Target, the phage gp6-like head-tail connector protein from Ligilactobacillus equi: MLSSDFKFDEAVADVQKKISMFPAITDTLTKFDTDSLQFLSTEALKQAGMDGFNDDNVIMPAALLVAHYCALSADTSGNIQEQTADVLTQKFFDRNGSDNFLVEYKRLKKSISRGVIRFL

Starting nanobody: DVQLVESGGGLVQPGGSLRLSCAASGRTSSIKMSGWFRQAPGKAREFVVAIIKDKPIGDAVSLEGRFTISRDNAKNTVYLQINSLRPEDTAVYYCASADYAVFDSRMKESDFDYWGQGTLVTVSS

Structure prediction before any mutation:
């Protein structure tokens, strides 16, 4: 769970820096409207926080969620740059697929459950 | 590491144009974004525009479309074309780059790791 004073602006930059280090994803990211990527990054941080990640470990899971969405949406040509934040948010909950980003997100989510037990 | 050298600054008349160049050397294959900042006398350095791959990134309202960023991959050079120059465009213009990308229309200095020395643009009043 994210703290009440979590610095979203700084975290969004960290999320995007992390995504940009994934192989070949930057080409996909350039197809999206910049404000929509900012919004998606914020929403991914919120979702990861609700899924049990905290201020110290939320960046990588959030990056995986954004990358998952962007990879899923890249198959739709032409209009990705014109999608609104509301449309992008609805696609964020799409469980369609078995792409490696979503698989890794689910793995990390399971690992914090085991890690939380270990730290207790 | 990565070295950035700006050129193309000088004294120009209002309404004129300039093209600034930023030549990169060193580990240039790792660069994922490049951008321009400027610092007017007595003011904080401010973000102008950036480019990620071939996509320009910037605040479309703040510069009224007078600034155009472009890239020549073969030369490892990024350009800033400045049209319809005004006295308030007088500033030192800095090139910056990073080995990662941030998609933000108002990037901060802390988003960039490598910096050039700057090139002075003076628009006569």
């Amino acid at each position: 769970m994210l703290s009440s004073d979590f610095k979203f602006d700084e975290a969004v930059a960290d999320v995007q820096k992390k995504i940009s280090m994934f192989p070949a994803i930057t080409d996909t990211l350039t197809k999206f409207d910049t404000d929509s990527l900012q919004f998606l990054s914020t929403e991914a941080l919120k979702q990861a926080g609700m899924d049990g990640f905290n201020d110290d470990n939320v960046i990588m899971p959030a990056a995986l969620l954004v990358a998952h969405y962007c990879a899923l949406s890249a198959d739709t040509s032409g209009n990705i740059q014109e999608q609104t934040a509301d449309v992008l948010t609805q696609k964020f909950f799409d469980r369609n697929g078995s792409d490696n980003f979503l698989v890794e997100y689910k793995r990390l989510k399971k690992s914090i459950s085991r890690g939380v037990i270990r730290f207790l | 590491d990565v070295q950035l050298v700006e050129s193309g600054g000088g004294l120009v008349q209002p309404g004129g144009s300039l093209r600034l160049s930023c030549a990169a050397s060193g580990r240039t294959s790792s660069i994922k974004m490049s951008g321009w900042f400027r610092q007017a006398p007595g003011k904080a350095r401010e973000f102008v525009v950036a480019i990620i791959k071939d996509k320009p990134i910037g605040d479309a309202v703040s510069l009224e479309g007078r600034f155009t960023i472009s890239r020549d991959n073969a030369k490892n050079t990024v350009y800033l074309q400045i049209n319809s120059l005004r006295p308030e465009d007088t500033a030192v213009y800095y090139c910056a780059s990073a080995d990662y990308a941030v998609f933000d229309s108002r990037m901060k200095e802390s988003d960039f790791d490598y910096w050039g020395q700057g090139t002075l643009v003076t628009v006569s009043s």

Residues are numbered sequentially along each chain, not by an antibody scheme. The site was mostly helical, running from target A13 to Q38, with F32 and D33 in a loop. The structures were computed, and every verdict on binding reflects the predicted quality of an interface, with no experiment behind it.

At the start, the nanobody's CDR1 rested K32 on target S20, while CDR2 placed K53 and K55 against the target's T26 to F32 stretch. CDR3 laid Y100 through D104 across the site, reaching target A13, Q16, K17, S20, L29, T30, L37 and Q38.

## Mutant 1: K55T and S105T

When introduced into this binder, K55T and S105T were predicted to impair binding severely, leaving no reliable pose. K55 had packed on target T30 and hydrogen-bonded to the backbone of T30 and F32, whereas S105 only grazed T34. Threonine probably lacked the reach for those bonds, though either substitution could have contributed.

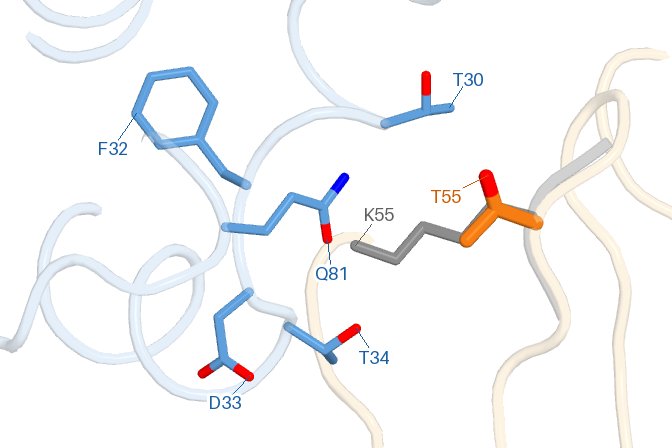
K55T laid onto the earlier pose near target T30 and F32, with the old side chain gray, the new one orange and target residues blue. Dashes in these pictures mark polar contacts in a single prediction; a bond that most other predictions lack is treated as absent in the text.

## Mutant 2: D104S and S105D

When D104S and S105D were introduced, the modelled complex was tighter. The pair moved an aspartate one step along CDR3. D104 had packed on target Q38, and S104 merely brushed Q38 and T34. D105, however, hydrogen-bonded to T34, which the serine had hardly touched. That bond may have outweighed the nearby like charge of target D35, but the substitutions were not separated. This mutant became the current lead.

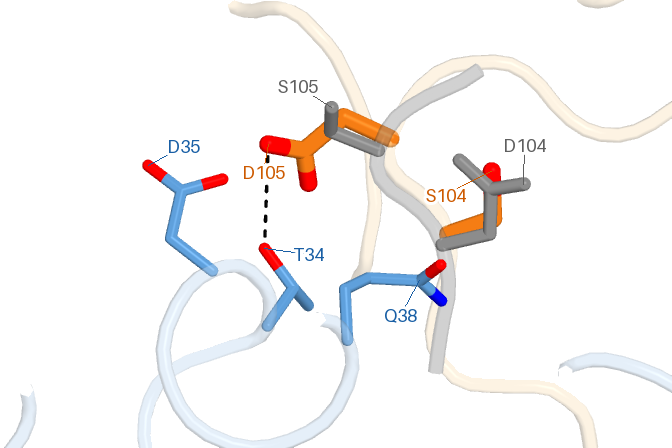
D104S and S105D beside target T34, D35 and Q38.

## Mutant 3: Y100L and S104A

Basically, Y100L with S104A pushed predicted binding far downward, and no dependable pose emerged. In the current lead, Y100 lay against target K17 and M21, whose long side chains suit a flat aromatic ring. S104 made little contact, so losing the ring seemed the likelier cause.

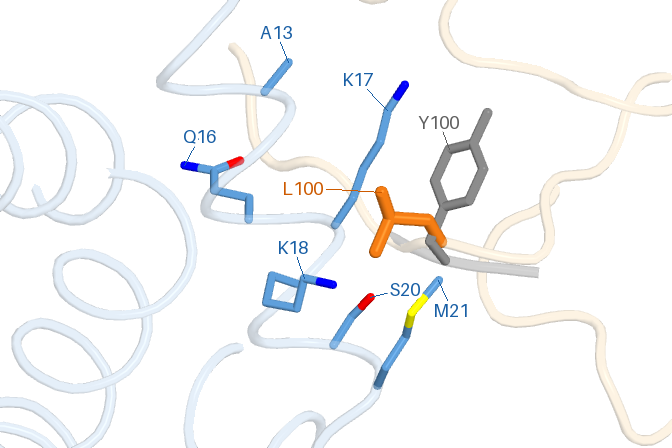
Y100L laid onto the earlier pose, near target K17 and M21.

## Mutant 4: I57S

Introduced into CDR2, I57S greatly impaired predicted binding. I57 had packed on target T34, and serine made no lasting contact. Binder I52 gained packing on T30, but K53 lost its own there, and D105 lost its hydrogen bond to T34. The isoleucine may have helped seat both loops.

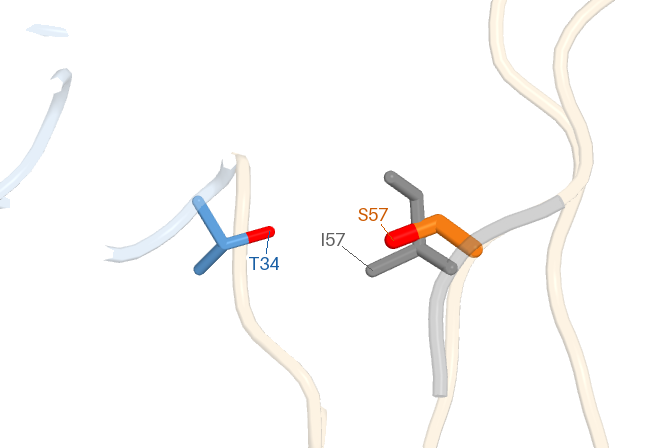
I57S beside target T34.

## Mutant 5: F103I and D111Y

When F103I and D111Y were introduced, the computed complex was much weaker. F103 had packed on target Q16, L29, T30 and L37, its backbone hydrogen-bonding to Q16 and Q38. Isoleucine kept only the leucine contacts and the Q16 bond. Binder I52 picked up T30, but I57 and D105 lost their contacts with T34. Y111 reached target A13, which D111 had not, so the trouble more plausibly lay at 103.

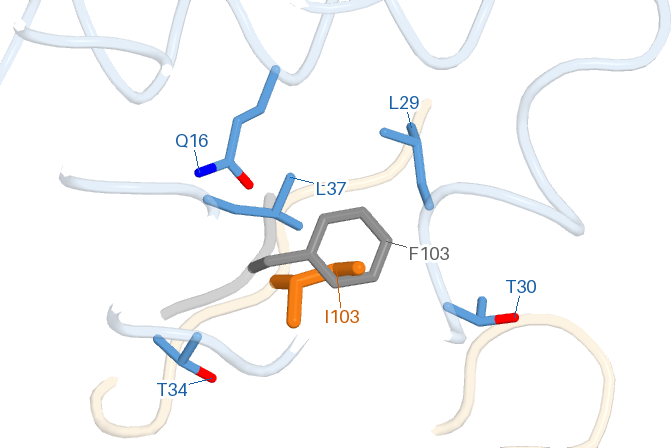
F103I among target Q16, L29, T30 and L37.

## Mutant 6: Y100M

Basically, Y100M drove predicted binding sharply downward, with no trustworthy pose. This time the tyrosine's packing on target K17 and M21 was tested alone. Methionine is hydrophobic but narrow and flexible, which suggested that greasiness could not stand in for a broad, rigid ring.

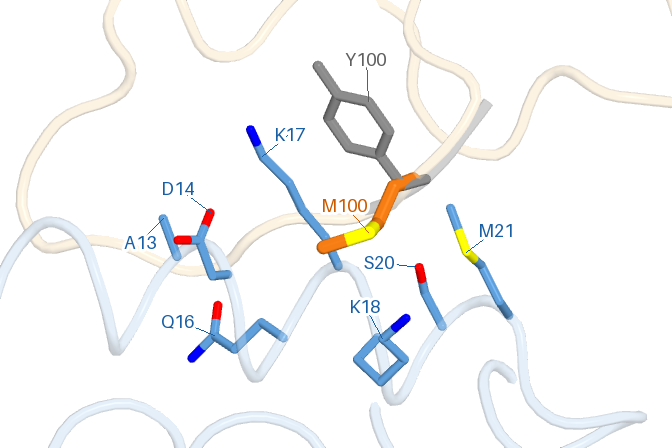
Y100M laid onto the earlier pose, near target K17 and M21.

## Mutant 7: Y100P

When introduced into the current lead, Y100P was expected to impair binding badly, and the binder could not be placed reliably. Proline offers little side chain to cover target K17 and M21. It also restricts the backbone, here beside A101, whose main chain had hydrogen-bonded to target S20.

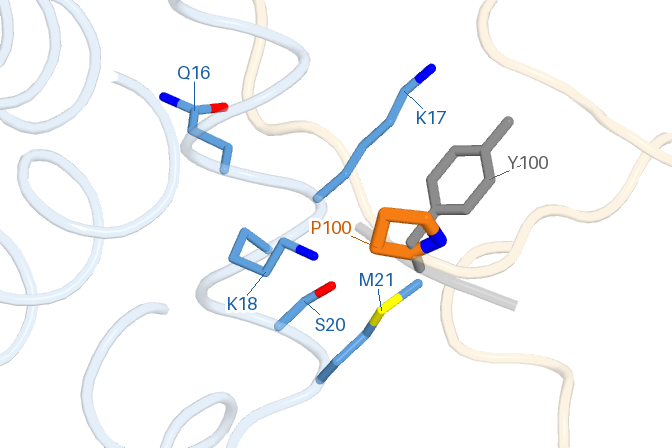
Y100P laid onto the earlier pose, near target K17, S20 and M21.

## Mutant 8: Y100D and D105Y

With Y100D and D105Y introduced, the predicted complex was far weaker and its pose unresolved. An aspartate might in principle pair with target K17, but it lacks the tyrosine's packing surface. D105Y also removed the carboxylate that had bonded to target T34, so the loss could not be assigned to one position.

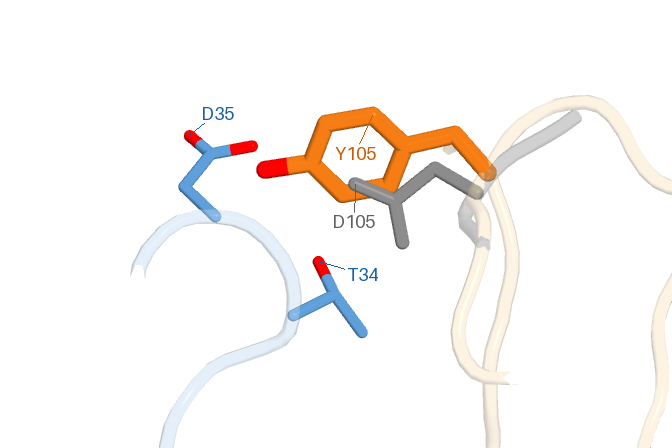
D105Y laid onto the earlier pose, beside target T34 and D35.

## Mutant 9: K32N and I52H

Basically, K32N and I52H sent predicted binding steeply downward, yielding no credible pose. In the current lead, K32 hydrogen-bonded to the backbone of target S20, and I52 only skimmed T26 and T30. Asparagine may have been too short, or histidine a poor fit within CDR2; the pair could not distinguish these.

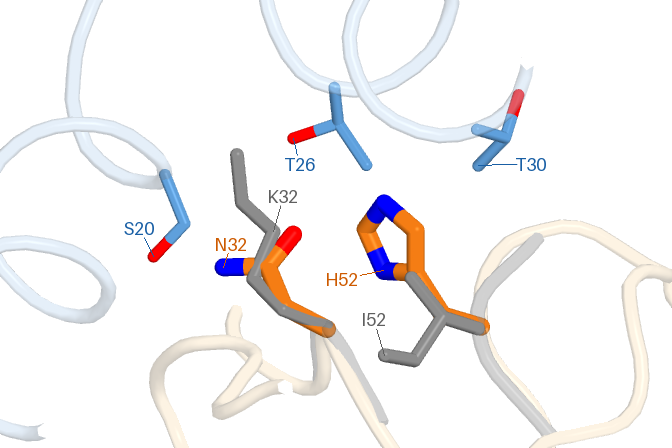
K32N and I52H laid onto the earlier pose, near target S20, T26 and T30.

## Mutant 10: S104D and D105Y

When introduced into this binder, S104D and D105Y impaired predicted binding. D104 touched target T34 and Q38 as lightly as the serine had. Y105 packed on T34 and D35 and removed the like-charge pairing, but the hydrogen bond to T34 disappeared, as did I57's packing there. Those contacts were apparently worth more than the relief of repulsion.

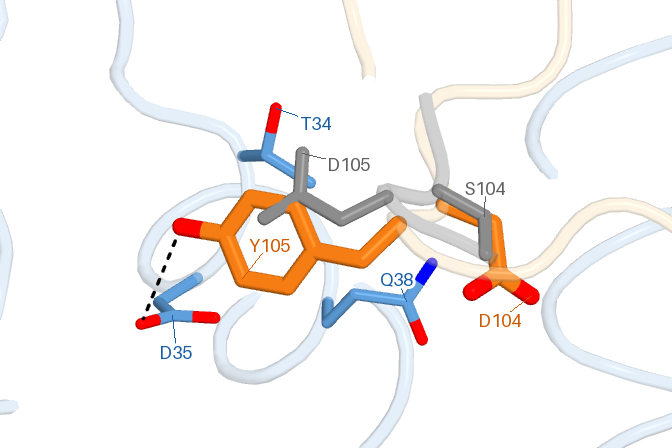
S104D and D105Y beside target T34, D35 and Q38.

## Mutant 11: I57T

When I57T was introduced, the modelled complex was much weaker. Threonine keeps isoleucine's branching but is shorter and polar, and like serine it failed to hold target T34. No other contact changed, which pointed to a need for nonpolar reach at this position.

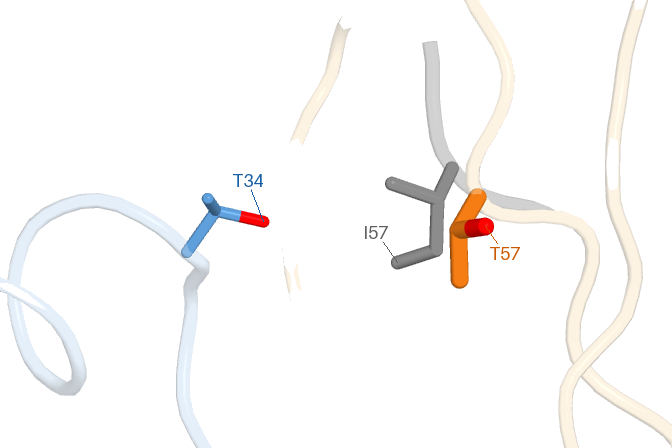
I57T beside target T34.

## Mutant 12: F103T

Basically, F103T pushed expected binding a long way downward, and no firm pose remained. A small polar side chain presumably could not cover the hydrophobic patch around target L29 and L37. Although F103's hydrogen bonds came from its backbone, the ring may have held that backbone in place.

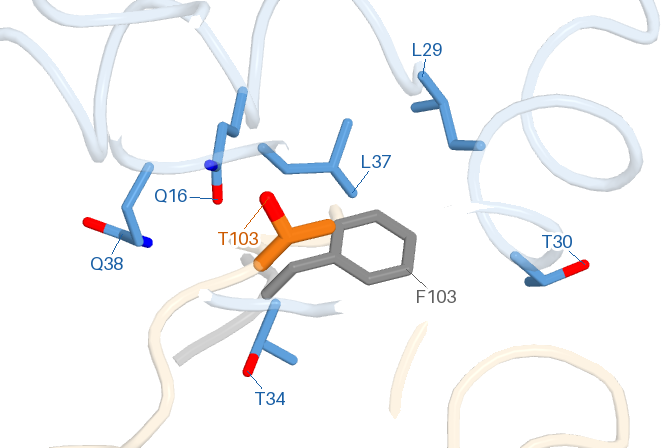
F103T laid onto the earlier pose, among target Q16, L29, T30, L37 and Q38.

## Mutant 13: D99E

Introduced into CDR3, D99E was predicted to impair binding. Neither acid made a persistent contact with the target, so the contacts did not explain this. An effect on the loop's shape next to Y100 was possible.

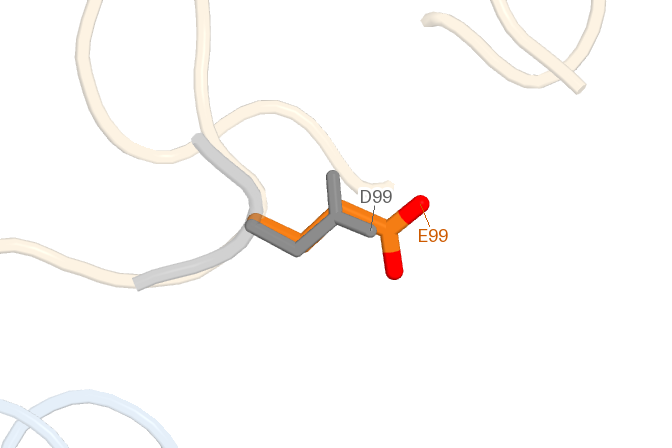
D99E, with no target residue close enough to be drawn.

## Mutant 14: D111W

When D111W was introduced, the predicted complex was tighter. D111 had made no stable contact, whereas tryptophan packed on target A13, which binder V102 also touched. The large indole probably extended the nonpolar edge of the interface over alanine's small side chain. Tyrosine had reached the same spot in mutant 5, strengthening the suspicion that F103I caused that loss. D111W was carried forward in the current lead.

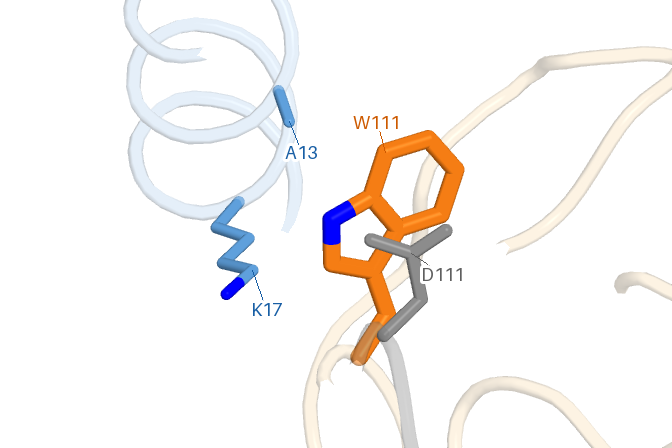
D111W beside target A13 and K17.

## Mutant 15: I52T

Basically, I52T pushed computed binding far downward, leaving the pose uncertain. I52 had scarcely touched target T26 and T30, too little to explain such a loss. With histidine also poorly tolerated, albeit alongside K32N, the isoleucine may have supported CDR2 and so positioned K53 and K55.

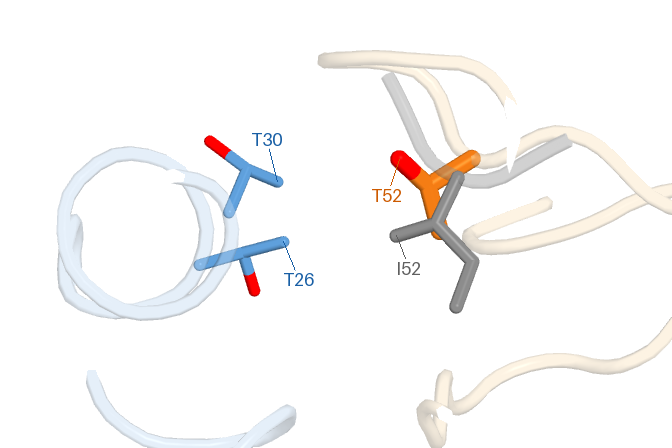
I52T laid onto the earlier pose, near target T26 and T30.

## Mutant 16: F103L

When introduced into the current lead, F103L impaired predicted binding. Leucine kept the packing on target L29 and L37 and the backbone bond to Q16, but lost T30 and the bond to Q38. Binder I52 gained T30 and D105 eased away from target D35, while I57 lost T34 and Y100 lost M21. An aliphatic side chain seemed to fill only part of the ring's space.

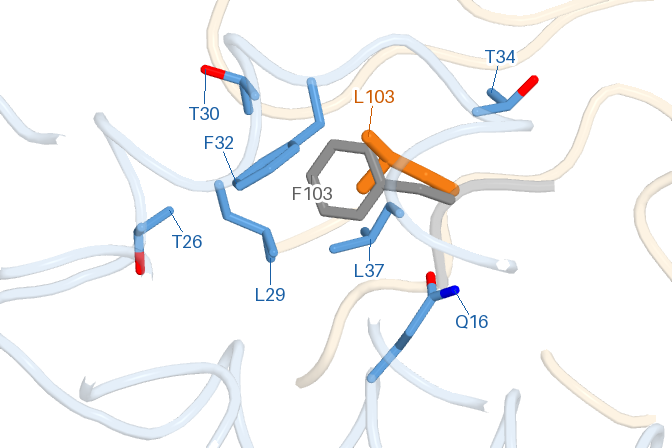
F103L among target Q16, L29, T30 and L37.

## Mutant 17: K55V and A101N

When K55V and A101N were introduced, the modelled complex was weaker. Valine still packed on target T30 but could not replace lysine's hydrogen bonds to the T30 and F32 backbone. N101 retained the main-chain bond to S20. Binder K32 gained packing on S20 and F103 on Q16, whereas K53 lost T30 and Y100 lost M21. The missing amine was a plausible cause, though it was not isolated.

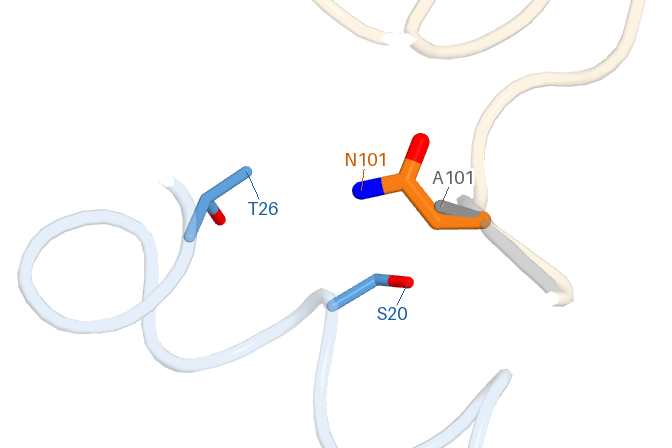
A101N beside target S20 and T26.

## Mutant 18: F103T

Basically, F103T again pushed predicted binding far downward, now with W111 present. No reliable pose was found, suggesting that extra packing on target A13 could not compensate for losing the ring on L29, T30 and L37.

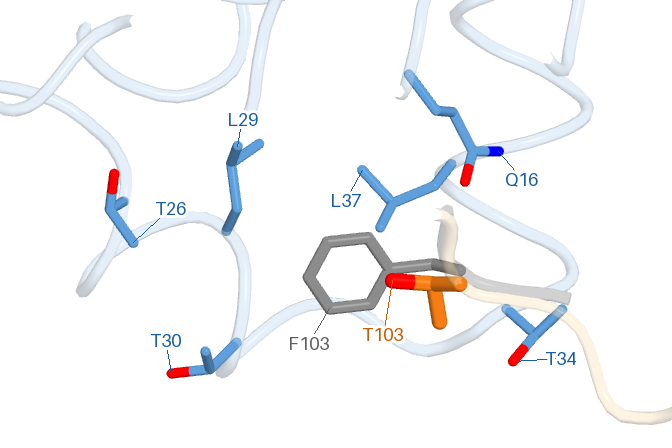
F103T laid onto the earlier pose, among target Q16, L29, T30 and L37.

## What the target wants

The best design was mutant 14, carrying D104S, S105D and D111W. It was predicted to bind far better than the starting nanobody, with moderate confidence in its interface.

Final sequence: DVQLVESGGGLVQPGGSLRLSCAASGRTSSIKMSGWFRQAPGKAREFVVAIIKDKPIGDAVSLEGRFTISRDNAKNTVYLQINSLRPEDTAVYYCASADYAVFSDRMKESWFDYWGQGTLVTVSS

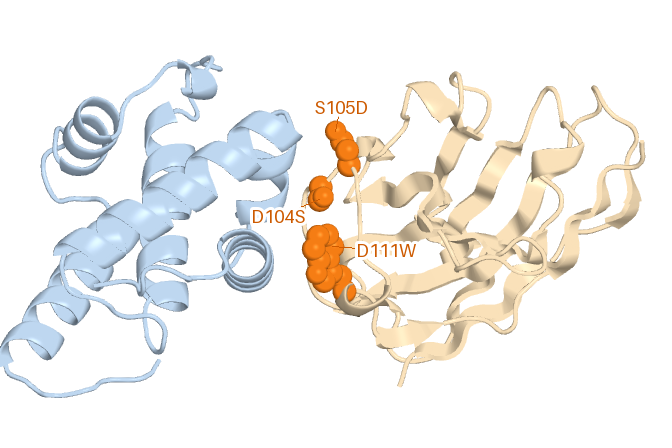
The final complex, with the target pale blue, the binder pale orange and side chains that differ from the start as orange spheres.

The predictions favored aromatic side chains in CDR3: F103 on target L29, T30 and L37, Y100 on K17 and M21, and W111 on A13. Between these, V102 packed on A13 and K17, and the backbones of A101 and F103 bonded to S20, Q16 and Q38. Aspartate at 105, paired with serine at 104, was preferred for its hydrogen bond to target T34, despite neighboring D35.

In CDR2, they favored isoleucine at 57 against target T34, isoleucine at 52, and a long hydrogen-bond donor, K55, reaching the T30 and F32 backbone. K53 supplied a salt bridge to target D27, though it was never varied.

The predictions argued against replacing the rings at 100 and 103 with nonaromatic side chains, putting polar residues at 52 or 57, and assuming that a residue with little target contact, such as D99, was free to change.